# Antibody Fv variants against an adhesin biosynthesis transcription regulatory protein

The starting design is an antibody Fv that sits across an arginine-rich helix and nearby loops of its target, an adhesin biosynthesis transcription regulatory protein from Gammaproteobacteria. All structures and binding effects here are model predictions, so experiments might show something different.

Target sequence: MRARTLSFLKPGALEREHFDLLLEGTSIRGERVIRALEDFLIKGVPVTEACESNGVNRSQFYRRLYALESESERARRLSKFYNYASD

Starting design: VH: EVQLVQSGAEVKKPGSSVKVSCKASGGSIRNYAISWVRQAPGQGLEWMGGIILGYDYINYAQKFQGRVTITADESTSTAYMELSSLRSEDTAVYYCARLSNNDDYLESWGQGTLVTVSS VL: NFMLTQPHSVSESPGKTVTISCTRSSGSIGSNSIYWYQQRPGSAPTTVIYRNDERPSGVPDRFSGSIDSSSNSASLTISGLKTEDEADYYCQSADDSLDALVFGGGTKLTVL

Predicted complex (target, then binder):
Amino acid sequence: MRARTLSFLKPGALEREHFDLLLEGTSIRGERVIRALEDFLIKGVPVTEACESNGVNRSQFYRRLYALESESERARRLSKFYNYASD
Amino acid sequence: EVQLVQSGAEVKKPGSSVKVSCKASGGSIRNYAISWVRQAPGQGLEWMGGIILGYDYINYAQKFQGRVTITADESTSTAYMELSSLRSEDTAVYYCARLSNNDDYLESWGQGTLVTVSS
Amino acid sequence: NFMLTQPHSVSESPGKTVTISCTRSSGSIGSNSIYWYQQRPGSAPTTVIYRNDERPSGVPDRFSGSIDSSSNSASLTISGLKTEDEADYYCQSADDSLDALVFGGGTKLTVL
Repeated sequence: MRARTLSFLKPGALEREHFDLLLEGTSIRGERVIRALEDFLIKGVPVTEACESNGVNRSQFYRRLYALESESERARRLSKFYNYASD
Repeated sequence: EVQLVQSGAEVKKPGSSVKVSCKASGGSIRNYAISWVRQAPGQGLEWMGGIILGYDYINYAQKFQGRVTITADESTSTAYMELSSLRSEDTAVYYCARLSNNDDYLESWGQGTLVTVSS
Repeated sequence: NFMLTQPHSVSESPGKTVTISCTRSSGSIGSNSIYWYQQRPGSAPTTVIYRNDERPSGVPDRFSGSIDSSSNSASLTISGLKTEDEADYYCQSADDSLDALVFGGGTKLTVL
């Protein structure tokens, strides 16, 4: 059996406000793992480097990344109720 | 809620291998962080390793490196732990447990699988 | 890497208060959160404290957790002891350098 990669959040592609809004929807705590997630998602730093530079193990990192990606999917599902831009 | 249901007790000879299964009932194990923990009779809890399927991540405790293999099959919602080169001190109850996504604790546990290693 | 050391056993009478210590051998106790599990005979562990001092839903408020930086330790305190509190108790943290979970040795609580 082979696990599949979650790909809803592209490394280095997230804007600061987008990251902050997703984080608000999670129970993620801990400044070190939040910095590692910022380095990966906003700055595009590879996972190993983001973890090592912030003193976070990869298990902690991936579990919190999954929490953010789950929140992002929830937001995507909600977005059809909030499309005001064209009006 | 999702429950973790483990395979039944096993009796093994020294030098053999055992493979314990852990099935997520009522849901998918996809993107679960599953840890394996053992407890020898009358002894404490000992972390063996873990797997996160969605990110292709597996890690083993140093004590078991080279003897433990942790795998999962998403199509059957089942994680596996295989321990090779069994010794009498490997007699224990083996648990699978779901590691929280937001914390470093094991939030739900399987019922445990007794593995007895005897000559 | 580090170890978490607990007393092997503690005992106290119903209605009284007991404290179970969990001392970290190297590095700061505050480096990662401390979690506490209760294990009754024949059962899997269940969480009674997470994030050092928070209680999961359904855990009585007589269970509390604390951190003491000066002794490099965590404590589980159970007030108003009941016979149903008789169990083994484990503290646990994460070791970031080994990417591993670390359990204390466990404490057997006897309620006389």

Numbering is sequential along each chain and follows no antibody scheme. Heavy-chain CDR-H2 lays Tyr55 and Tyr57 against the helix around target Tyr62, while CDR-H3 meets target Arg63 and Arg64 through its backbone and the side chain of Asp104. The light chain covers target Arg32 and the region from Asn57 to Gln60. Each variant is made from, and compared with, the best design so far, called the reference.

(1) Heavy-chain p.Tyr55Ser, in CDR-H2, is predicted to bind far worse. The tyrosine rests against target Tyr62, Leu65 and Tyr66 and hydrogen-bonds to Glu69 and the Tyr66 backbone. The variant cannot be placed reliably on the target, but serine is probably too short to replace either the ring's packing or its hydroxyl.

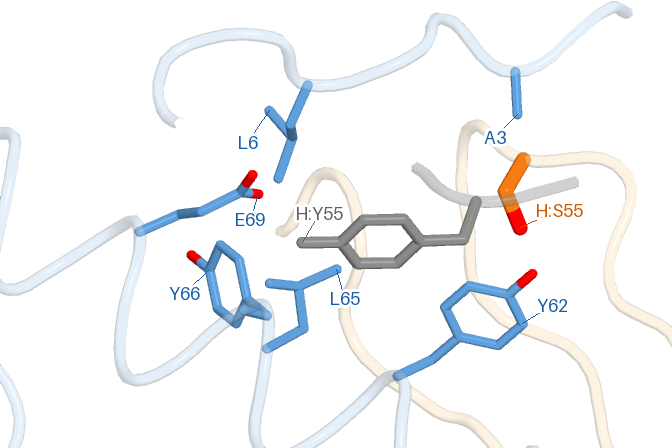
Heavy-chain p.Tyr55Ser laid onto the reference pose, with the old side chain gray, the new one orange and target residues including Tyr62, Leu65, Tyr66 and Glu69 blue. Dashes in these pictures mark polar contacts in a single prediction; the text counts only contacts that most of the models share.

(2) Light-chain p.Asp99Arg, in CDR-L3, is far inferior by the score. The aspartate touches target Asn57 and accepts a hydrogen bond from the Ser59 backbone. No dependable pose emerges with arginine, whose side chain cannot accept that bond and may be repelled by target Arg58.

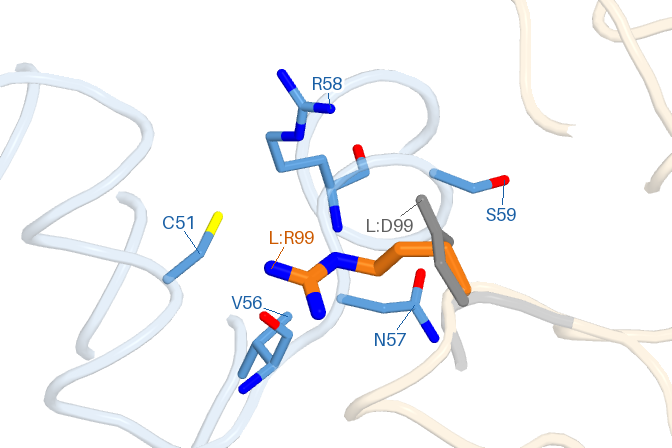
Light-chain p.Asp99Arg laid onto the reference pose near target Asn57, Arg58 and Ser59.

(3) In CDR-H2, heavy-chain p.Gly54Glu is predicted to weaken binding greatly. The glycine only grazes target Arg4. Glutamate might seem a natural partner for that arginine, yet the model finds no convincing complex. One possibility is that the carboxylate would lose water without gaining a well-placed partner.

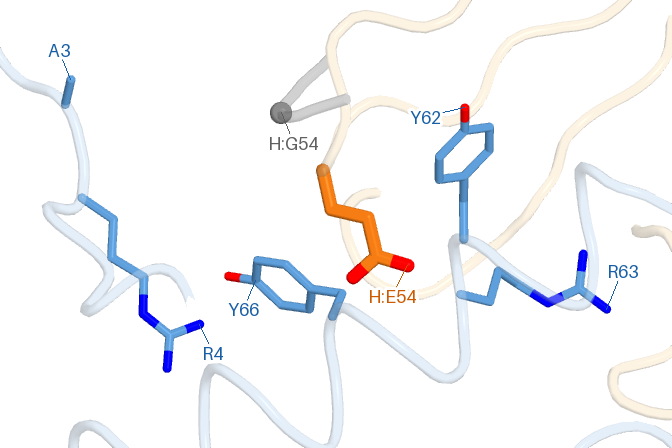
Heavy-chain p.Gly54Glu with target Arg4, Tyr62, Arg63 and Tyr66.

(4) Heavy-chain p.Ala33Asp, in CDR-H1, makes the design much less likely to bind, by the model. The alanine's methyl group lies against target Arg63, and the variant's pose is uncertain. A snug site may leave no room for a carboxylate, even beside an opposite charge.

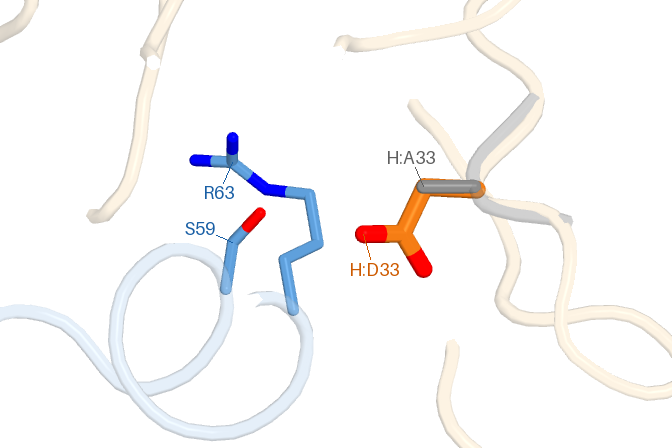
Heavy-chain p.Ala33Asp laid onto the reference pose beside target Ser59 and Arg63.

(5) The CDR-H2 substitution heavy-chain p.Tyr57Phe is predicted to be beneficial and enters the reference. Both rings pack against target Arg58, Ser59 and Tyr62, suggesting that the hydroxyl is unnecessary. Elsewhere, light-chain Asp96 loses its hydrogen bond to target Gln60 and settles against Val56 and Asn57, while light-chain Asp99 gains a hydrogen bond to the target Arg58 backbone. These adjustments may contribute.

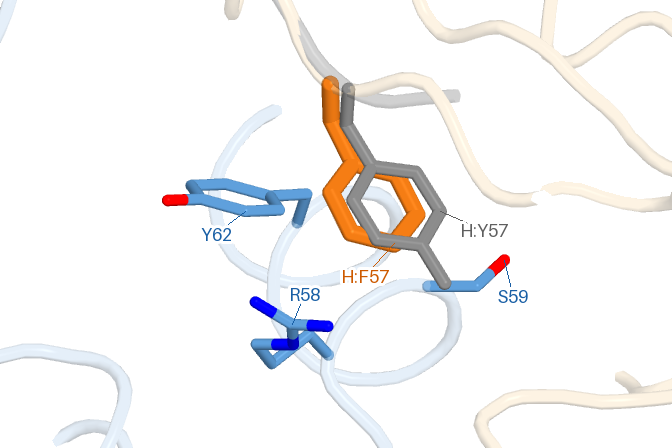
Heavy-chain p.Tyr57Phe with target Arg58, Ser59 and Tyr62.

(6) Heavy-chain p.Gly54Ile is predicted to strengthen binding and is carried forward. In the current reference, glycine just brushes target Phe8, whereas isoleucine reaches Leu6 and Tyr66. Covering this hydrophobic patch seems to outweigh losses elsewhere, including the hydrogen bond from light-chain Asn32 to target Arg32. Such surroundings would also explain why glutamate fares poorly here.

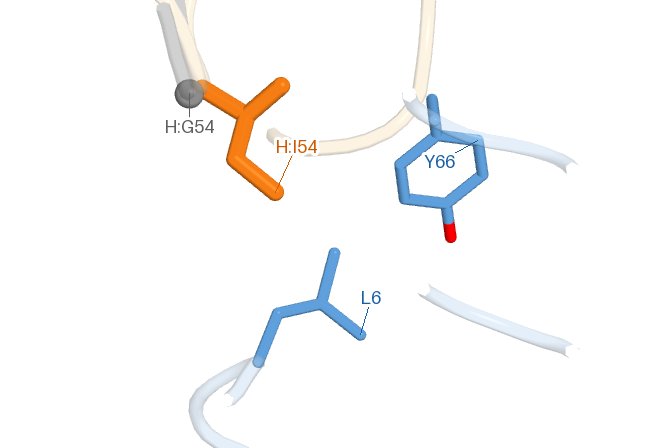
Heavy-chain p.Gly54Ile with target Leu6 and Tyr66.

(7) Light-chain p.Asp96Arg, in CDR-L3, is predicted to be strongly deleterious. The aspartate forms a salt bridge with target Arg32 and a hydrogen bond with Asn57. The variant has no trustworthy pose, plausibly because a long, positive side chain would crowd and repel target Arg32.

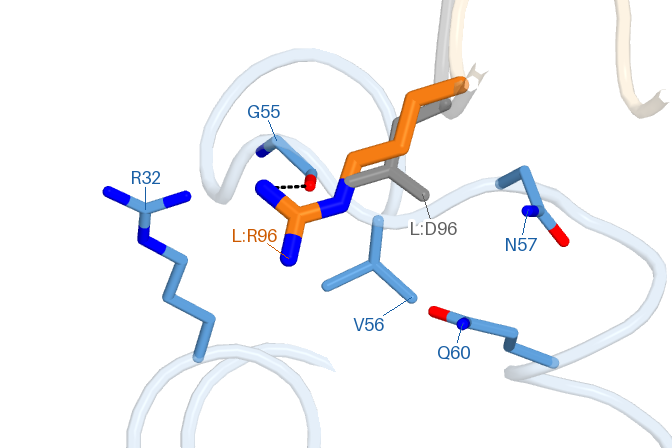
Light-chain p.Asp96Arg with target Arg32, Asn57 and Gln60.

(8) With heavy-chain p.Ile52Asp, in CDR-H2, the design is predicted to bind much worse. Isoleucine makes only glancing contact with target Ser59, Tyr62 and Arg63, and the variant's placement is unresolved, so the contacts explain little. The isoleucine may support the loop that presents the neighbouring aromatic rings.

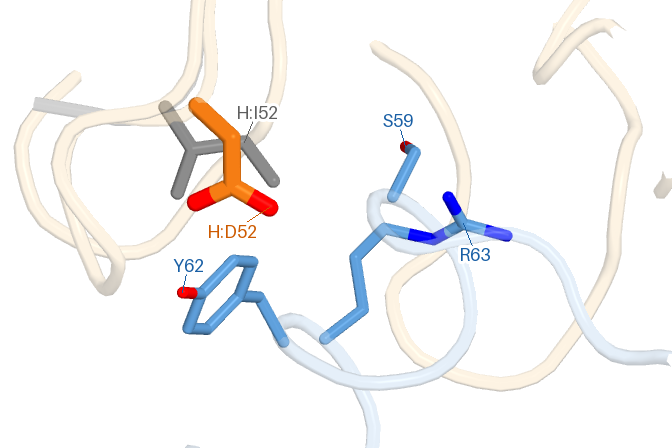
Heavy-chain p.Ile52Asp laid onto the reference pose near target Ser59, Tyr62 and Arg63.

(9) Light-chain p.Ser31Tyr, in CDR-L1, is predicted to be neutral and is not retained. Serine hydrogen-bonds to target Arg32 through its own backbone. Tyrosine keeps that bond, leans on the arginine and adds hydrogen bonds to it and to the target Gly55 backbone. These bonds may do little more than replace ones made with water.

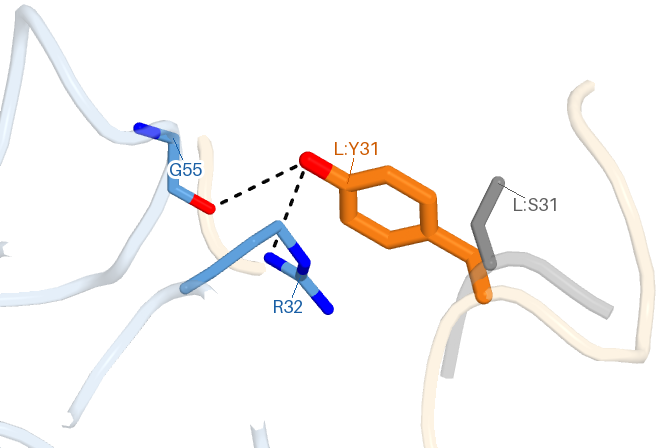
Light-chain p.Ser31Tyr with target Arg32 and Gly55.

(10) Light-chain p.Asp96Val is superior by the score and becomes the reference. The salt bridge to target Arg32 and hydrogen bond to Asn57 give way to packing against Gly55 and Val56. Nearby, light-chain Asn32 gains a hydrogen bond to target Gln60, and the light-chain Asp95 backbone gains one to target Asn57. A compact fit against this loop appears to matter more than negative charge, so the arginine result probably reflects what arginine adds.

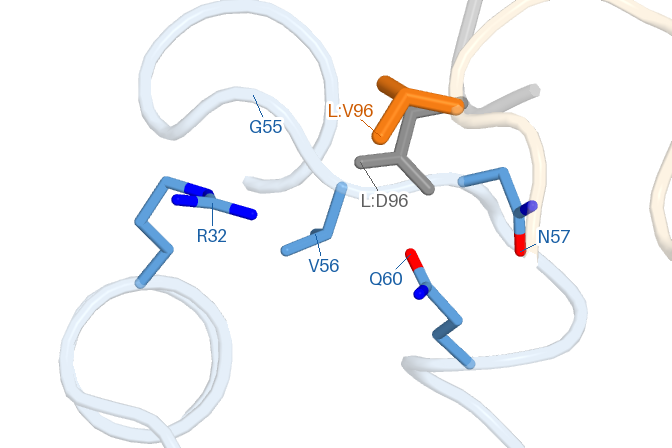
Light-chain p.Asp96Val with target Arg32, Gly55, Val56 and Asn57.

(11) In CDR-H3, heavy-chain p.Asp104Trp is predicted to weaken binding severely. The aspartate forms salt bridges with target Arg63 and Arg64, and both touches and hydrogen-bonds to Gln60. The model cannot dock the variant with confidence. Tryptophan removes the charge and presumably overfills this polar site.

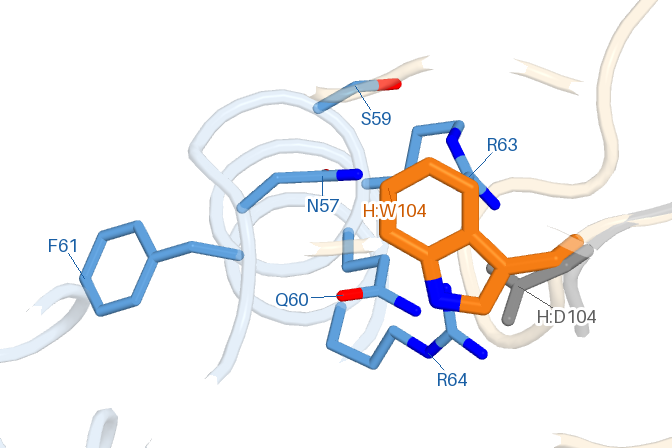
Heavy-chain p.Asp104Trp laid onto the reference pose among target Gln60, Arg63 and Arg64.

(12) Heavy-chain p.Asn101Gly, also in CDR-H3, is predicted to bind worse. Asparagine's contact with target Tyr66 is replaced by a hydrogen bond from the glycine backbone to target Arg64. Heavy-chain Asp104 loses its salt bridge to that arginine, and light-chain Asn32 its bond to target Gln60. Glycine may make the loop too flexible.

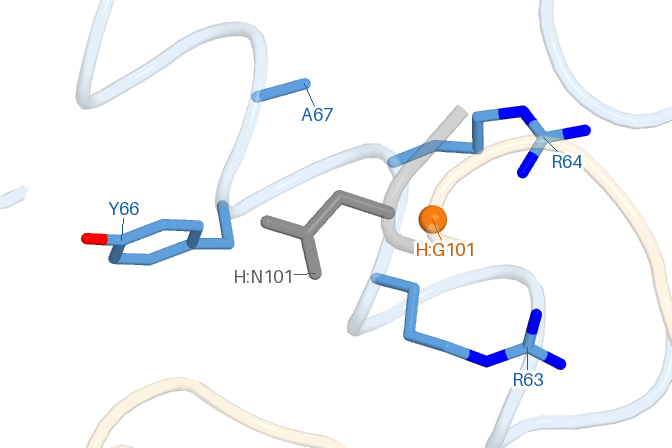
Heavy-chain p.Asn101Gly with target Arg63, Arg64 and Tyr66.

(13) Heavy-chain p.Ser28Trp, in CDR-H1, is about level with the reference by the score and is not kept. Serine scarcely reaches target Ala3, while tryptophan lies against Arg4. Contact so near the target's N-terminus may be worth little if that segment is mobile.

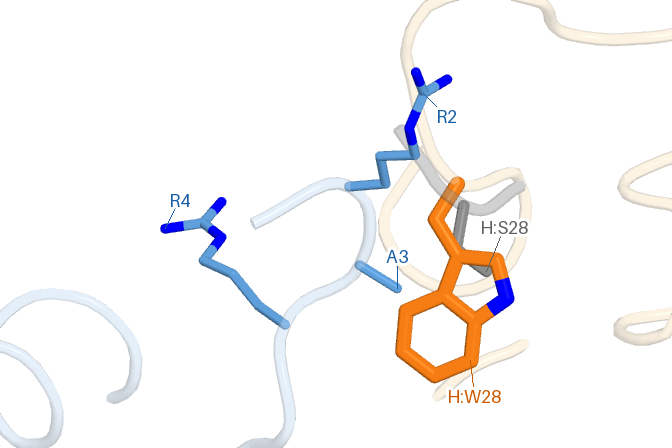
Heavy-chain p.Ser28Trp with target Arg2, Ala3 and Arg4.

(14) The CDR-H1 substitution heavy-chain p.Asn31Gln leaves predicted binding essentially unchanged, so asparagine stays. Either amide rests against target Tyr66, and the extra methylene seems to be tolerated. A new contact between light-chain Asp99 and target Arg58 brings no evident advantage.

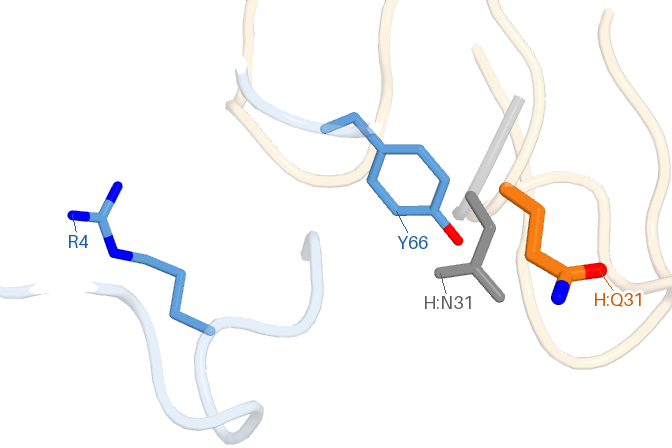
Heavy-chain p.Asn31Gln with target Arg4 and Tyr66.

(15) Light-chain p.Val96Asn is predicted to bind better and becomes the reference. Valine offers only packing against target Gly55 and Val56. Asparagine packs against target Val56 and Asn57 and hydrogen-bonds to Asn57 and the Gly55 backbone, so a compact, neutral amide appears to suit both the loop's shape and its polarity. Heavy-chain Asn31 also gains a hydrogen bond to target Tyr66, although heavy-chain Asp104 loses its salt bridge to target Arg64 and light-chain Asp95 its backbone bond to target Asn57.

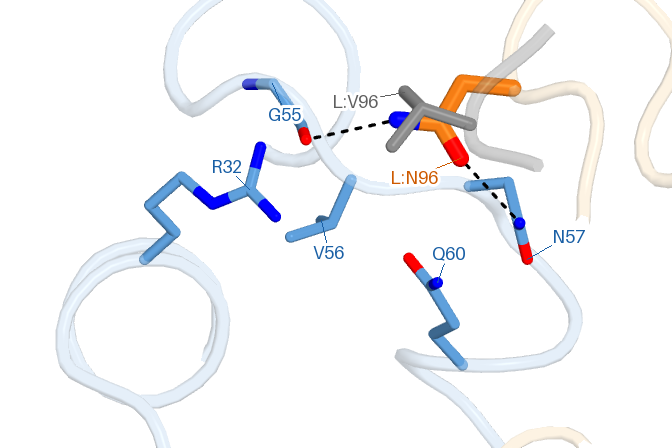
Light-chain p.Val96Asn with target Gly55, Val56 and Asn57.

(16) Heavy-chain p.Asn101Trp is inferior by the score. Asparagine now only skims target Arg63, Arg64 and Tyr66, whereas tryptophan presses against Arg63 and Tyr66. However, heavy-chain Asn31 loses its packing against target Tyr66, and light-chain Asn96 its hydrogen bond to target Asn57. The large ring may gain its contacts at the expense of better ones.

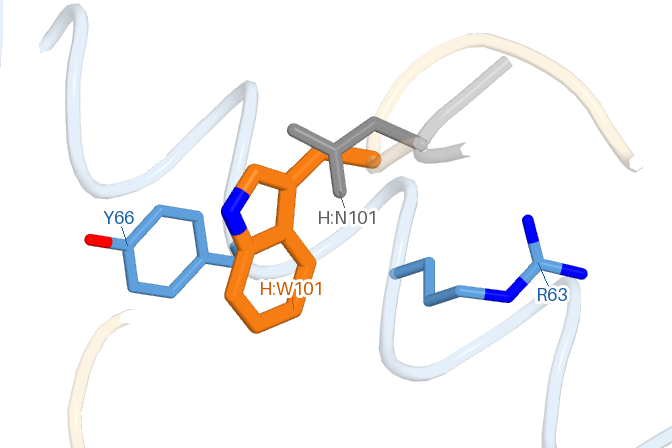
Heavy-chain p.Asn101Trp with target Arg63 and Tyr66.

(17) Heavy-chain p.Asp103Gly, in CDR-H3, is far less likely to bind, by the model. Its backbone still hydrogen-bonds to target Arg63, but the Fv shifts: heavy-chain Asn31 leaves target Tyr66, and heavy-chain Ala33 moves from target Arg63 to Tyr66. The aspartate may help hold the loop's shape or supply negative charge near a basic surface.

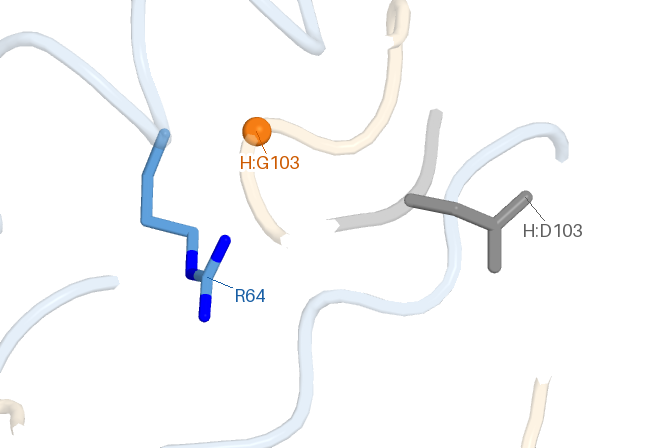
Heavy-chain p.Asp103Gly near target Arg64, with the reference binder laid onto the variant's pose.

(18) Heavy-chain p.Arg30Ser, in CDR-H1, is predicted to be neutral and is not carried forward. The arginine sits near the similarly charged target Arg4, while serine makes no lasting contact with the target. Any repulsion at this edge is perhaps already screened by solvent.

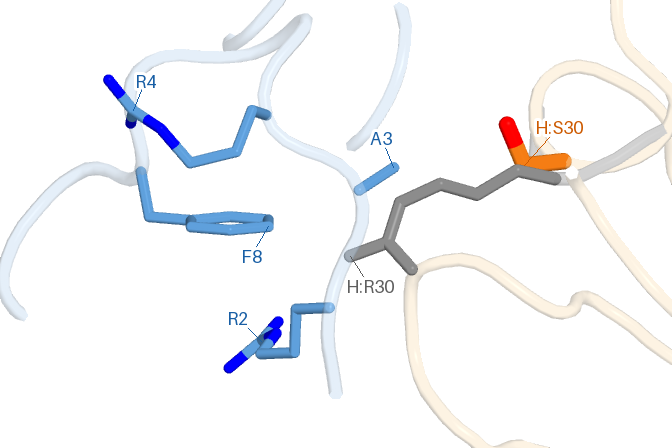
Heavy-chain p.Arg30Ser with target Arg2, Ala3, Arg4 and Phe8.

The best design overall is variant 15, which carries heavy-chain p.Gly54Ile and p.Tyr57Phe together with light-chain p.Asp96Asn, reached by way of valine. It is predicted to bind far better than the start, and its interface is modelled with confidence.

Final design: VH: EVQLVQSGAEVKKPGSSVKVSCKASGGSIRNYAISWVRQAPGQGLEWMGGIILIYDFINYAQKFQGRVTITADESTSTAYMELSSLRSEDTAVYYCARLSNNDDYLESWGQGTLVTVSS VL: NFMLTQPHSVSESPGKTVTISCTRSSGSIGSNSIYWYQQRPGSAPTTVIYRNDERPSGVPDRFSGSIDSSSNSASLTISGLKTEDEADYYCQSADNSLDALVFGGGTKLTVL

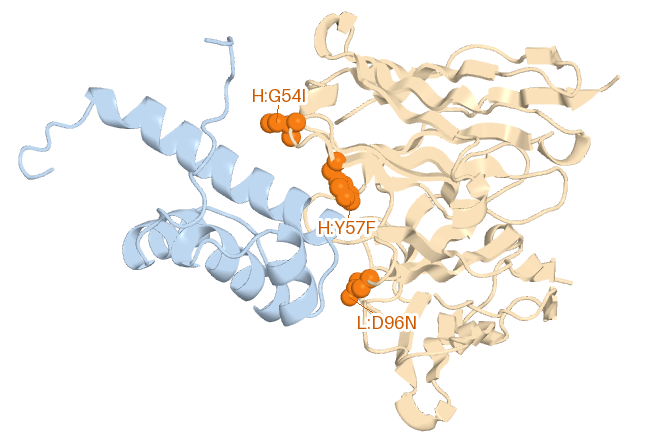
The whole final complex, with the target pale blue, the binder pale orange and the side chains that differ from the start as orange spheres.

Against this target, the predictions favor a hydrophobic, aromatic CDR-H2. Heavy-chain Ile54 covers target Leu6, Phe8 and Tyr66, heavy-chain Tyr55 combines ring packing with a hydrogen bond to target Glu69, and heavy-chain Phe57 lies against target Arg58, Ser59 and Tyr62. They also favor short acidic side chains at particular arginines, with heavy-chain Asp104 at target Arg63 and light-chain Asp99 at target Arg58. Light-chain position 96 does best with a compact, uncharged residue, especially an amide that can hydrogen-bond to the target loop from Gly55 to Asn57.

In support, the model prefers to keep heavy-chain Ala33, Ile52, Asn101 and Asp103, and it is indifferent to the substitutions tried at heavy-chain 28, 30 and 31 and light-chain 31. It disfavors arginine at light-chain 96 or 99, serine at heavy-chain 55, glycine at heavy-chain 101 or 103, and tryptophan at heavy-chain 101 or 104. Although the target site is rich in arginine, the acidic residues tried at heavy-chain 33, 52 and 54 are all predicted to weaken binding greatly, so those positions are best kept nonpolar.